The site on this AsnC/Lrp ligand binding domain protein, a transcription regulator from candidate division MSBL1, posed a typical β-sheet problem. A binder had to cover a largely hydrophobic face, accommodate the charged and polar groups around it, and satisfy the backbone of an exposed strand. None of these binders was made or assayed, so every structure and outcome here is a prediction.

Target sequence: MLVNTKTDVTENVYNNVKKLKEVQRVAMLTGPYDIMAIVKTDDIKKITNALMNDIRKMNGVERTTTCVVIS

Starting binder: SNNNPLTLIVQIIPEEQDEELEEFHREAKKALRKRFPGATIFSLEGDLYVIATARDEKEGKEIGREVREIVEELAEPGRPLNTEVFLNLP

Folding the sequences together gives this model.
Amino acid sequence: MLVNTKTDVTENVYNNVKKLKEVQRVAMLTGPYDIMAIVKTDDIKKITNALMNDIRKMNGVERTTTCVVIS
Amino acid sequence: SNNNPLTLIVQIIPEEQDEELEEFHREAKKALRKRFPGATIFSLEGDLYVIATARDEKEGKEIGREVREIVEELAEPGRPLNTEVFLNLP
């Protein structure tokens, strides 16, 4: 998942995403995206949708881009 | 369609965490930046990441294979690594 945030709140969003138990890796980025999160779970379809909605609702999150594993 | 290019993430996962890992990251970033000058390329917790765009799923898979080929050429023989390709499919 890639995340774009409002200016000056990226670190706060990063810290909140880092706390989620399904998030295995999280980084603050430079460039067109502000945050990358890698999610691993045994029940990808159901948990991933709920997780993505939780992240979209975080204060300062402006856009999310969900990327799925392809072969 | 070409109206919305796809976002690609390639995760490069070296299986061994030894003293040569930092040199591998340095050489791989150099080669990947030269080949993909518009990509975001960074290390995180022993893995290497490439974030780029693709016109469609076919191009995304081709870029993933090319990234894998570049990094495998830089890895010493017998050093295991894996790659994962993520794409924002509709």

In the starting model, binder strand 4 paired with the target backbone at Val68 and Ile70, while strands 1 to 3 covered target Leu2, Leu29, Tyr33, Met36 and Ile38. Each trial was made on the template, meaning the best design up to that point, and compared with it.

## Trial 1: Val85Trp/Leu89Met

Val85Trp/Leu89Met was predicted to be neutral and was not kept. On strand 4, Trp85 retained the backbone pairing with target Ile70 and added packing and a hydrogen bond to Ser71, while loop residue 89 still only grazed the target. Binder Phe86 gained target Ile38, but binder Lys61 lost Ile70, so gains and losses may have cancelled.

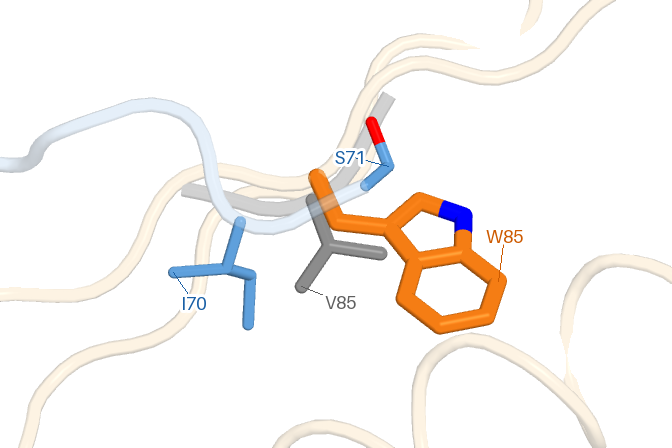
Val85Trp beside target Ile70 and Ser71, with the old side chain in gray, the new one in orange and target residues in blue. In every panel, a dashed line is a polar contact in that particular model; the text goes by what most predictions agree on, which may be fewer bonds.

## Trial 2: Glu57Leu

Glu57Leu left predicted affinity about the same, and the template stood. In helix 2, leucine settled against target Ile70, which glutamate had only brushed. Binder Lys61 lost its contact with that residue, suggesting that one partner had simply replaced another.

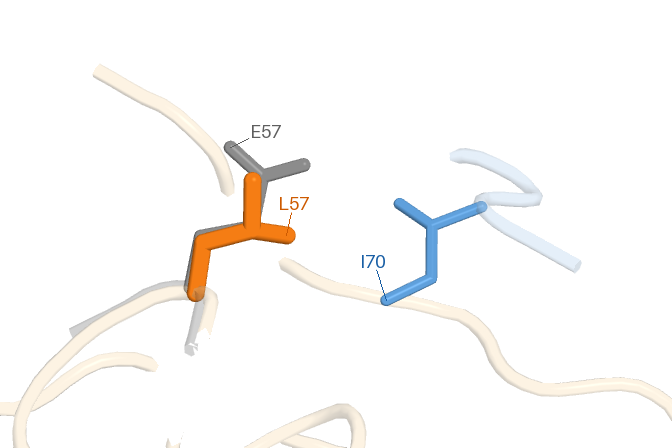
Glu57Leu next to target Ile70.

## Trial 3: Thr7Lys

Thr7Lys matched the template in silico and was set aside. On strand 1, threonine had hydrogen-bonded to target Tyr33 and touched Cys67. Lysine gave up those interactions but lay along Leu2, Tyr33 and Thr65, where its methylene groups perhaps made up the difference.

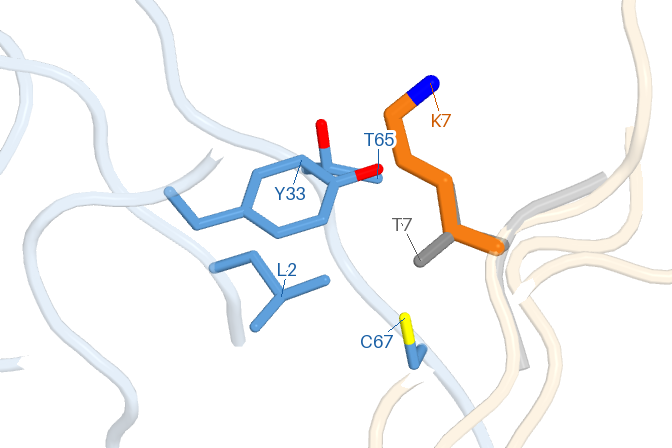
Thr7Lys among target Leu2, Tyr33, Thr65 and Cys67.

## Trial 4: Gln17Asp/Arg68Glu

Gln17Asp/Arg68Glu had no clear predicted effect and was dropped. Neither binder position, one in a loop and the other in helix 2, made lasting contact with the target before or after, which probably explains why the extra negative charge was tolerated.

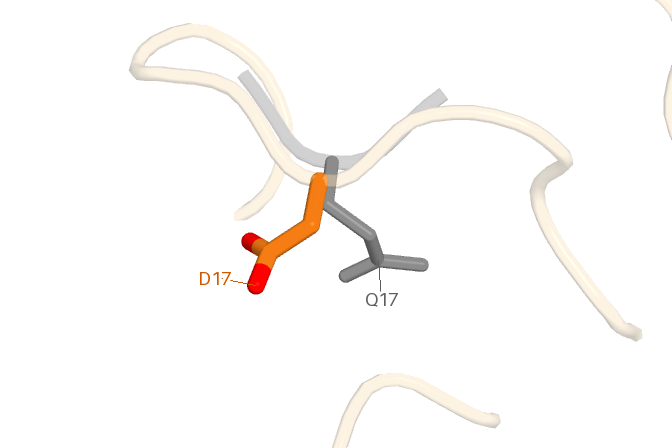
Gln17Asp, with no target residue near enough to draw.

## Trial 5: Asp47Ala/Tyr49Lys

Asp47Ala/Tyr49Lys was predicted to be strongly deleterious and was rejected. On strand 3, Asp47 had formed a salt bridge with target Arg25, and Tyr49 had covered Met36 and Ile38. The variant could not be placed reliably on the target. Removing the ion pair, putting a charge against hydrophobic residues, or both could have been responsible.

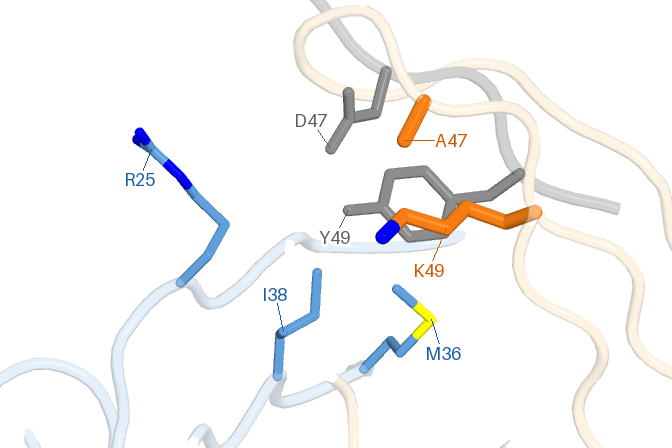
Asp47Ala/Tyr49Lys with target Arg25, Met36 and Ile38.

## Trial 6: Leu44Val

With Leu44Val, predicted affinity hardly moved, so leucine stayed. The shorter side chain on strand 2 still met target Arg25 but no longer reached Ala27, a contact that apparently mattered little.

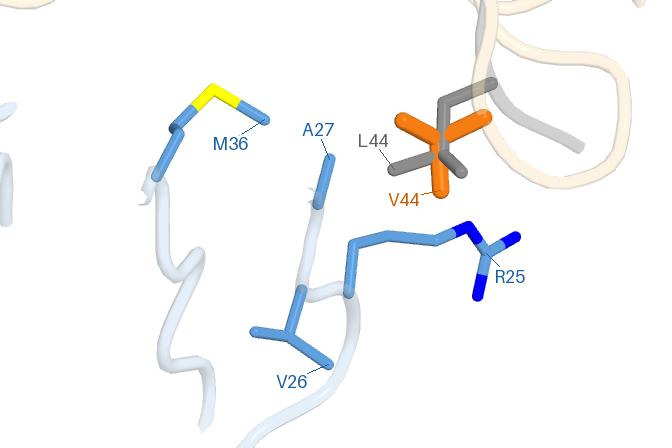
Leu44Val near target Arg25, Val26, Ala27 and Met36.

## Trial 7: Val85Phe/Asn88Ser

Val85Phe/Asn88Ser outperformed the template in silico and replaced it. Phe85 kept the backbone pairing with target Ile70 and extended its packing to Ser71. Ser88 sat only lightly against target Thr65 and Cys67, where asparagine had packed, while neighbouring binder Leu89 gained a backbone hydrogen bond to target Thr66 and contact with Val68.

The longer strand pairing plausibly outweighed the contacts lost by binder Thr7 and Lys61, although neither substitution can be credited alone.

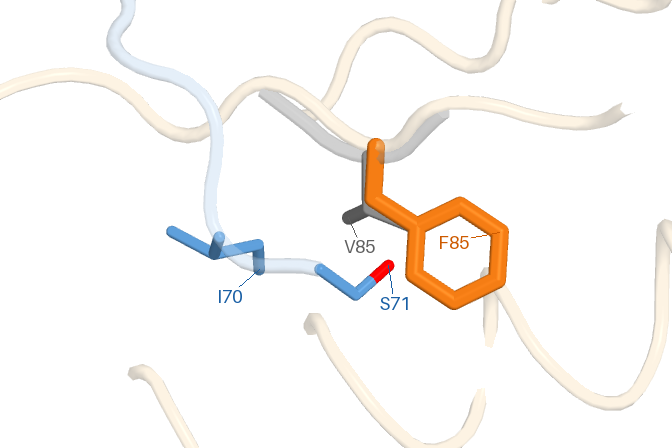
Val85Phe beside target Ile70 and Ser71.

## Trial 8: Phe86Val

Predicted affinity was far lower with Phe86Val, which was discarded. From strand 4, the phenyl ring had spanned target Ile38, Cys67, Val68 and Val69, and without it no dependable binding mode emerged. Valine suits β-strands, but it was probably too short to cover this patch.

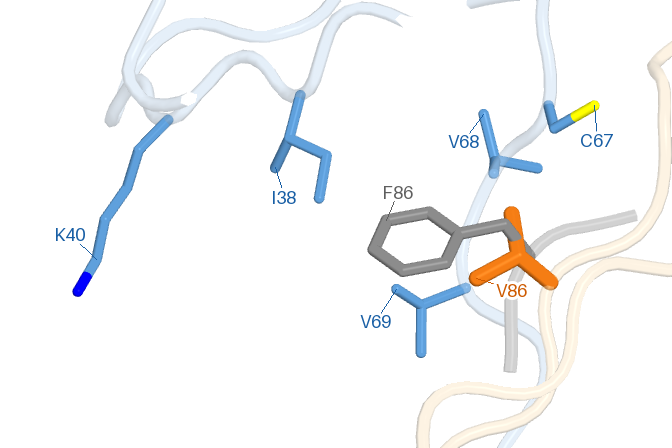
Phe86Val with target Ile38, Lys40, Cys67, Val68 and Val69.

## Trial 9: Thr7Ala

Thr7Ala was predicted to be beneficial and was carried forward. Alanine still touched target Tyr33, though it lost the hydrogen bond to that residue and the contact with Leu2. Elsewhere, binder Thr40 gained a hydrogen bond to the backbone of target Thr30, and binder Ile51 reached Leu29 and Met36. A smaller side chain may have let the sheets sit closer together.

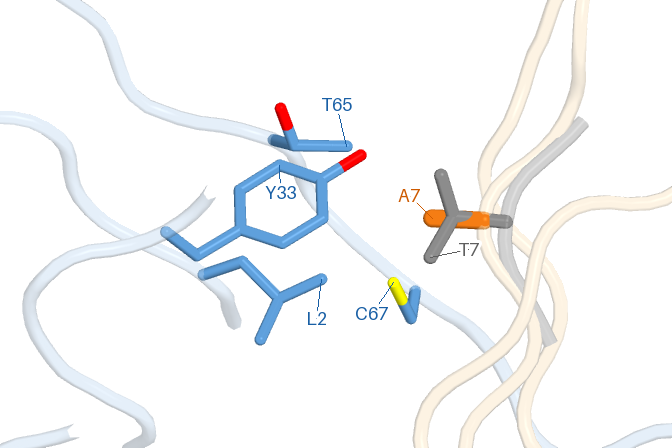
Thr7Ala among target Leu2, Tyr33, Thr65 and Cys67.

## Trial 10: Leu87Phe

Leu87Phe underperformed by a wide margin in silico and was not adopted. This strand 4 position kept its backbone pairing with target Val68 and its contact with Ile70, but binder Phe85 lost its packing against Ile70. The rings may have crowded each other, though the modest contact changes do not explain so large a drop.

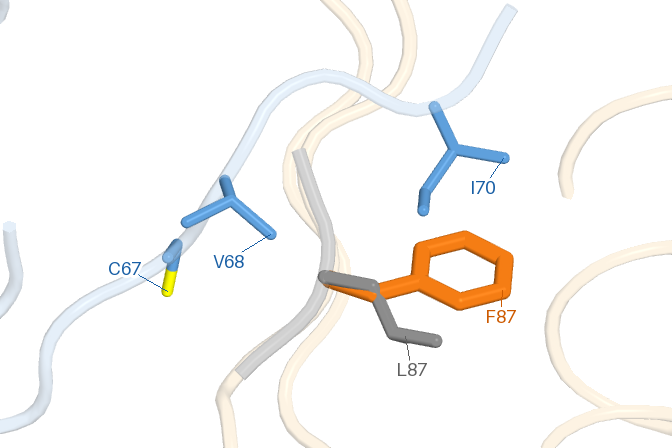
Leu87Phe near target Cys67, Val68 and Ile70.

## Trial 11: Leu44Trp

Leu44Trp lowered predicted affinity, so the template was retained. Tryptophan left target Arg25 for Tyr14, Val26 and Ala27, and hydrogen-bonded to the Val26 backbone. Meanwhile, binder Ala7, Thr40 and Ile51 lost their respective contacts with target Tyr33, Thr30 and Leu29. The bulky indole seems to have gained local contacts at the expense of the wider fit.

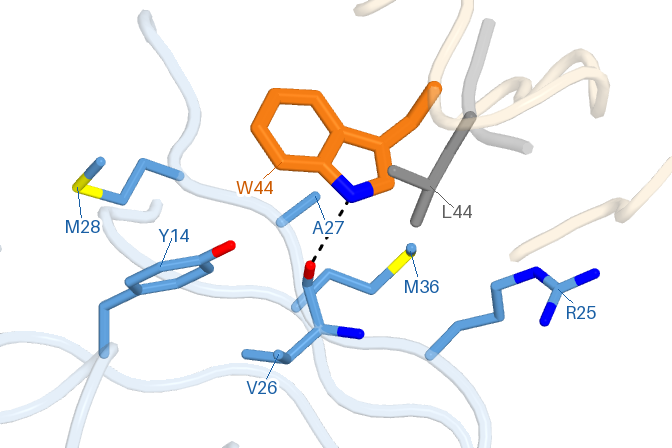
Leu44Trp with target residues including Tyr14, Arg25, Val26 and Ala27.

## Trial 12: Ala7Glu/Gln11Glu

Ala7Glu/Gln11Glu was predicted to be deleterious and was left out. On strand 1, Glu7 touched target Leu2 and hydrogen-bonded to Tyr33, while position 11, previously unengaged, formed a salt bridge with target Lys40. However, binder Thr40 lost its bond to Thr30, and Ile51 and Glu45 lost some packing. Poorer seating or the cost of desolvating a carboxylate may have outweighed the new polar interactions.

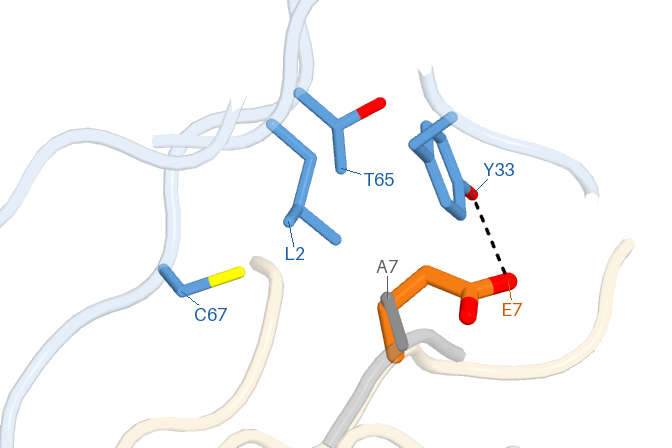
Ala7Glu among target Leu2, Tyr33, Thr65 and Cys67.

## Trial 13: Phe86Arg

Predicted affinity was higher with Phe86Arg, which joined the template. Arginine preserved the contacts with target Cys67, Val68 and Val69 and reached Ile38, which phenylalanine had touched only in some earlier models. Binder Lys61 also regained target Ile70. No salt bridge appeared, so the long aliphatic stem probably supplied the packing while the charged tip stayed solvated.

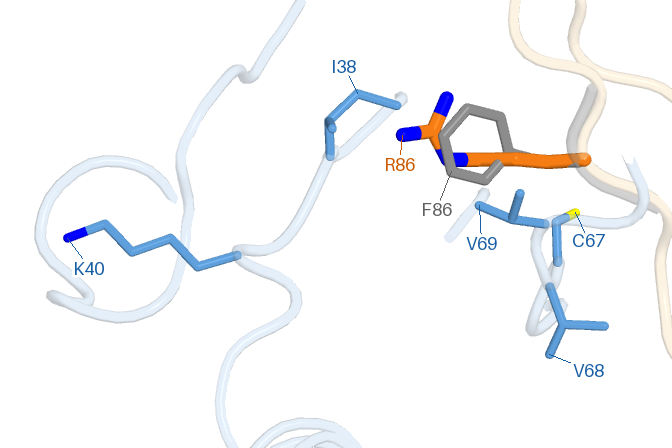
Phe86Arg with target Ile38, Lys40, Cys67, Val68 and Val69.

## Trial 14: Ala7Leu

Ala7Leu underperformed in silico, and alanine remained. Leucine added contacts with target Leu2 and Thr65, but the bond from binder Thr40 to target Thr30 disappeared again, as did the contacts of binder Ile9 with Met36 and Phe42 with Ala27. Because leucine is uncharged, this pointed to size as a limit at position 7.

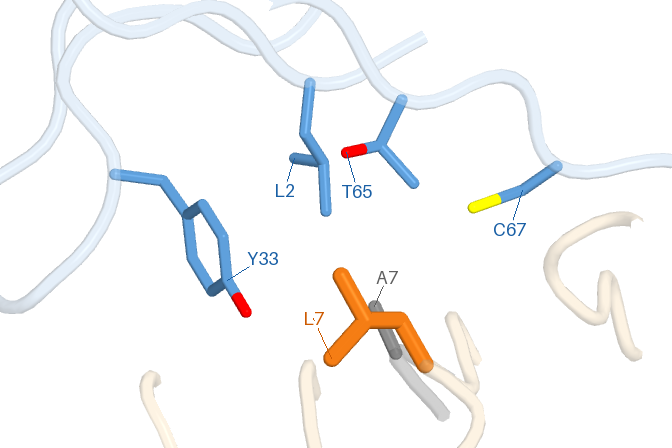
Ala7Leu among target Leu2, Tyr33, Thr65 and Cys67.

## Trial 15: Tyr49Phe

Tyr49Phe was predicted to be neutral and was not retained. Phenylalanine covered target Met36 and Ile38 just as tyrosine had, suggesting that the ring did the work and the hydroxyl was dispensable.

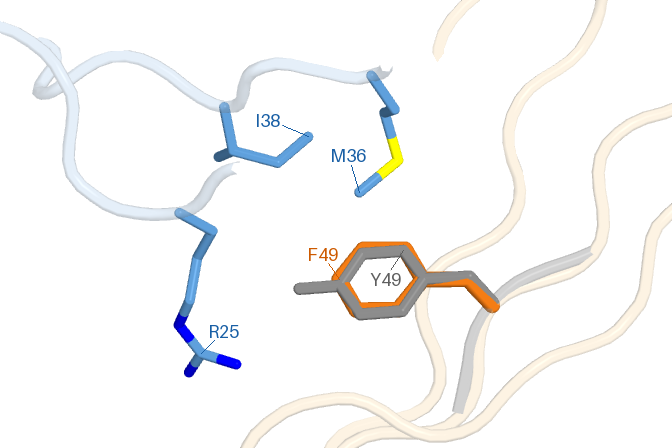
Tyr49Phe near target Arg25, Met36 and Ile38.

## Trial 16: Ile9Tyr/Leu87Tyr

Ile9Tyr/Leu87Tyr gave much lower predicted affinity and was rejected. On strand 1, Ile9 had nestled against target Leu2, Met36 and Cys67, while Leu87 had paired with Val68 and touched Ile70. The variant yielded no trustworthy complex. A ring at position 87 had already fared poorly, so the separate cost of Tyr9 remained unknown.

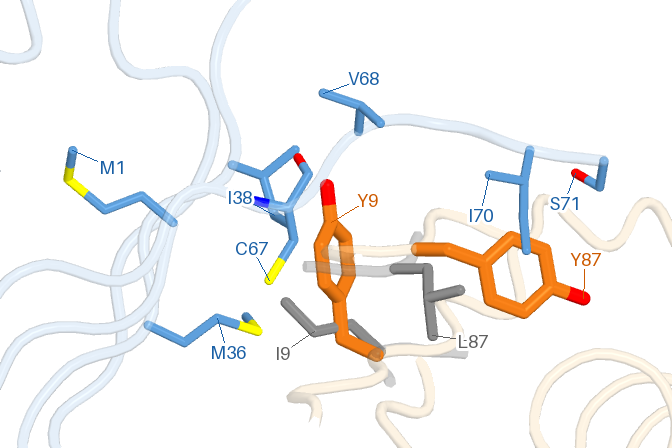
Ile9Tyr/Leu87Tyr laid onto the template's pose, with target residues including Met36, Cys67, Val68 and Ile70.

## The resulting design

The best design came from trial 13 and carried Thr7Ala/Val85Phe/Phe86Arg/Asn88Ser. It far outperformed the starting binder in silico, and its interface was modelled with confidence.

Final binder: SNNNPLALIVQIIPEEQDEELEEFHREAKKALRKRFPGATIFSLEGDLYVIATARDEKEGKEIGREVREIVEELAEPGRPLNTEFRLSLP

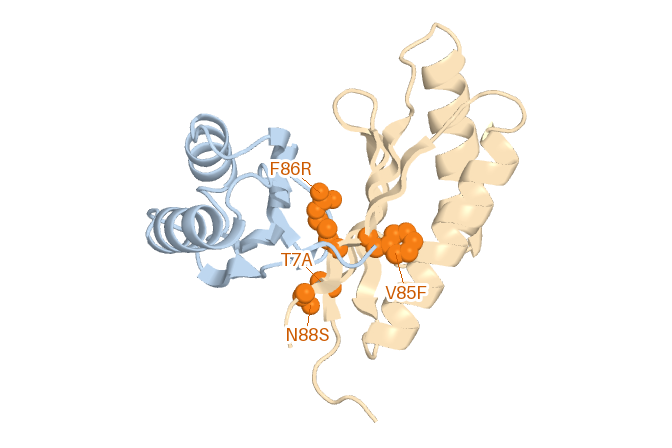
The final complex, with the target in pale blue, the binder in pale orange and side chains that differ from the start as orange spheres.

The predictions favored a binder that extended the target's sheet, with binder positions 85, 87 and 89 pairing with the backbone of target Ile70, Val68 and Thr66. Along that strand, they favored Phe85 together with Ser88, leucine at 87, and a long side chain at 86, preferably arginine.

Across the hydrophobic face, the preferred arrangement had a small alanine at binder position 7, an aromatic ring at 49 and a modest aliphatic residue at 44. Binder Ile9, Phe42 and Ile51 supplied further packing, Thr40 bonded to target Thr30, and Glu45 and Asp47 formed salt bridges with target Arg25, although none of these was varied alone.

The models argued against bulk at binder position 7, tryptophan at 44, valine at 86, rings at 87, and losing the acid at 47 together with the ring at 49. Extra contacts at one position were a poor guide to predicted affinity when they came with losses elsewhere on the sheet.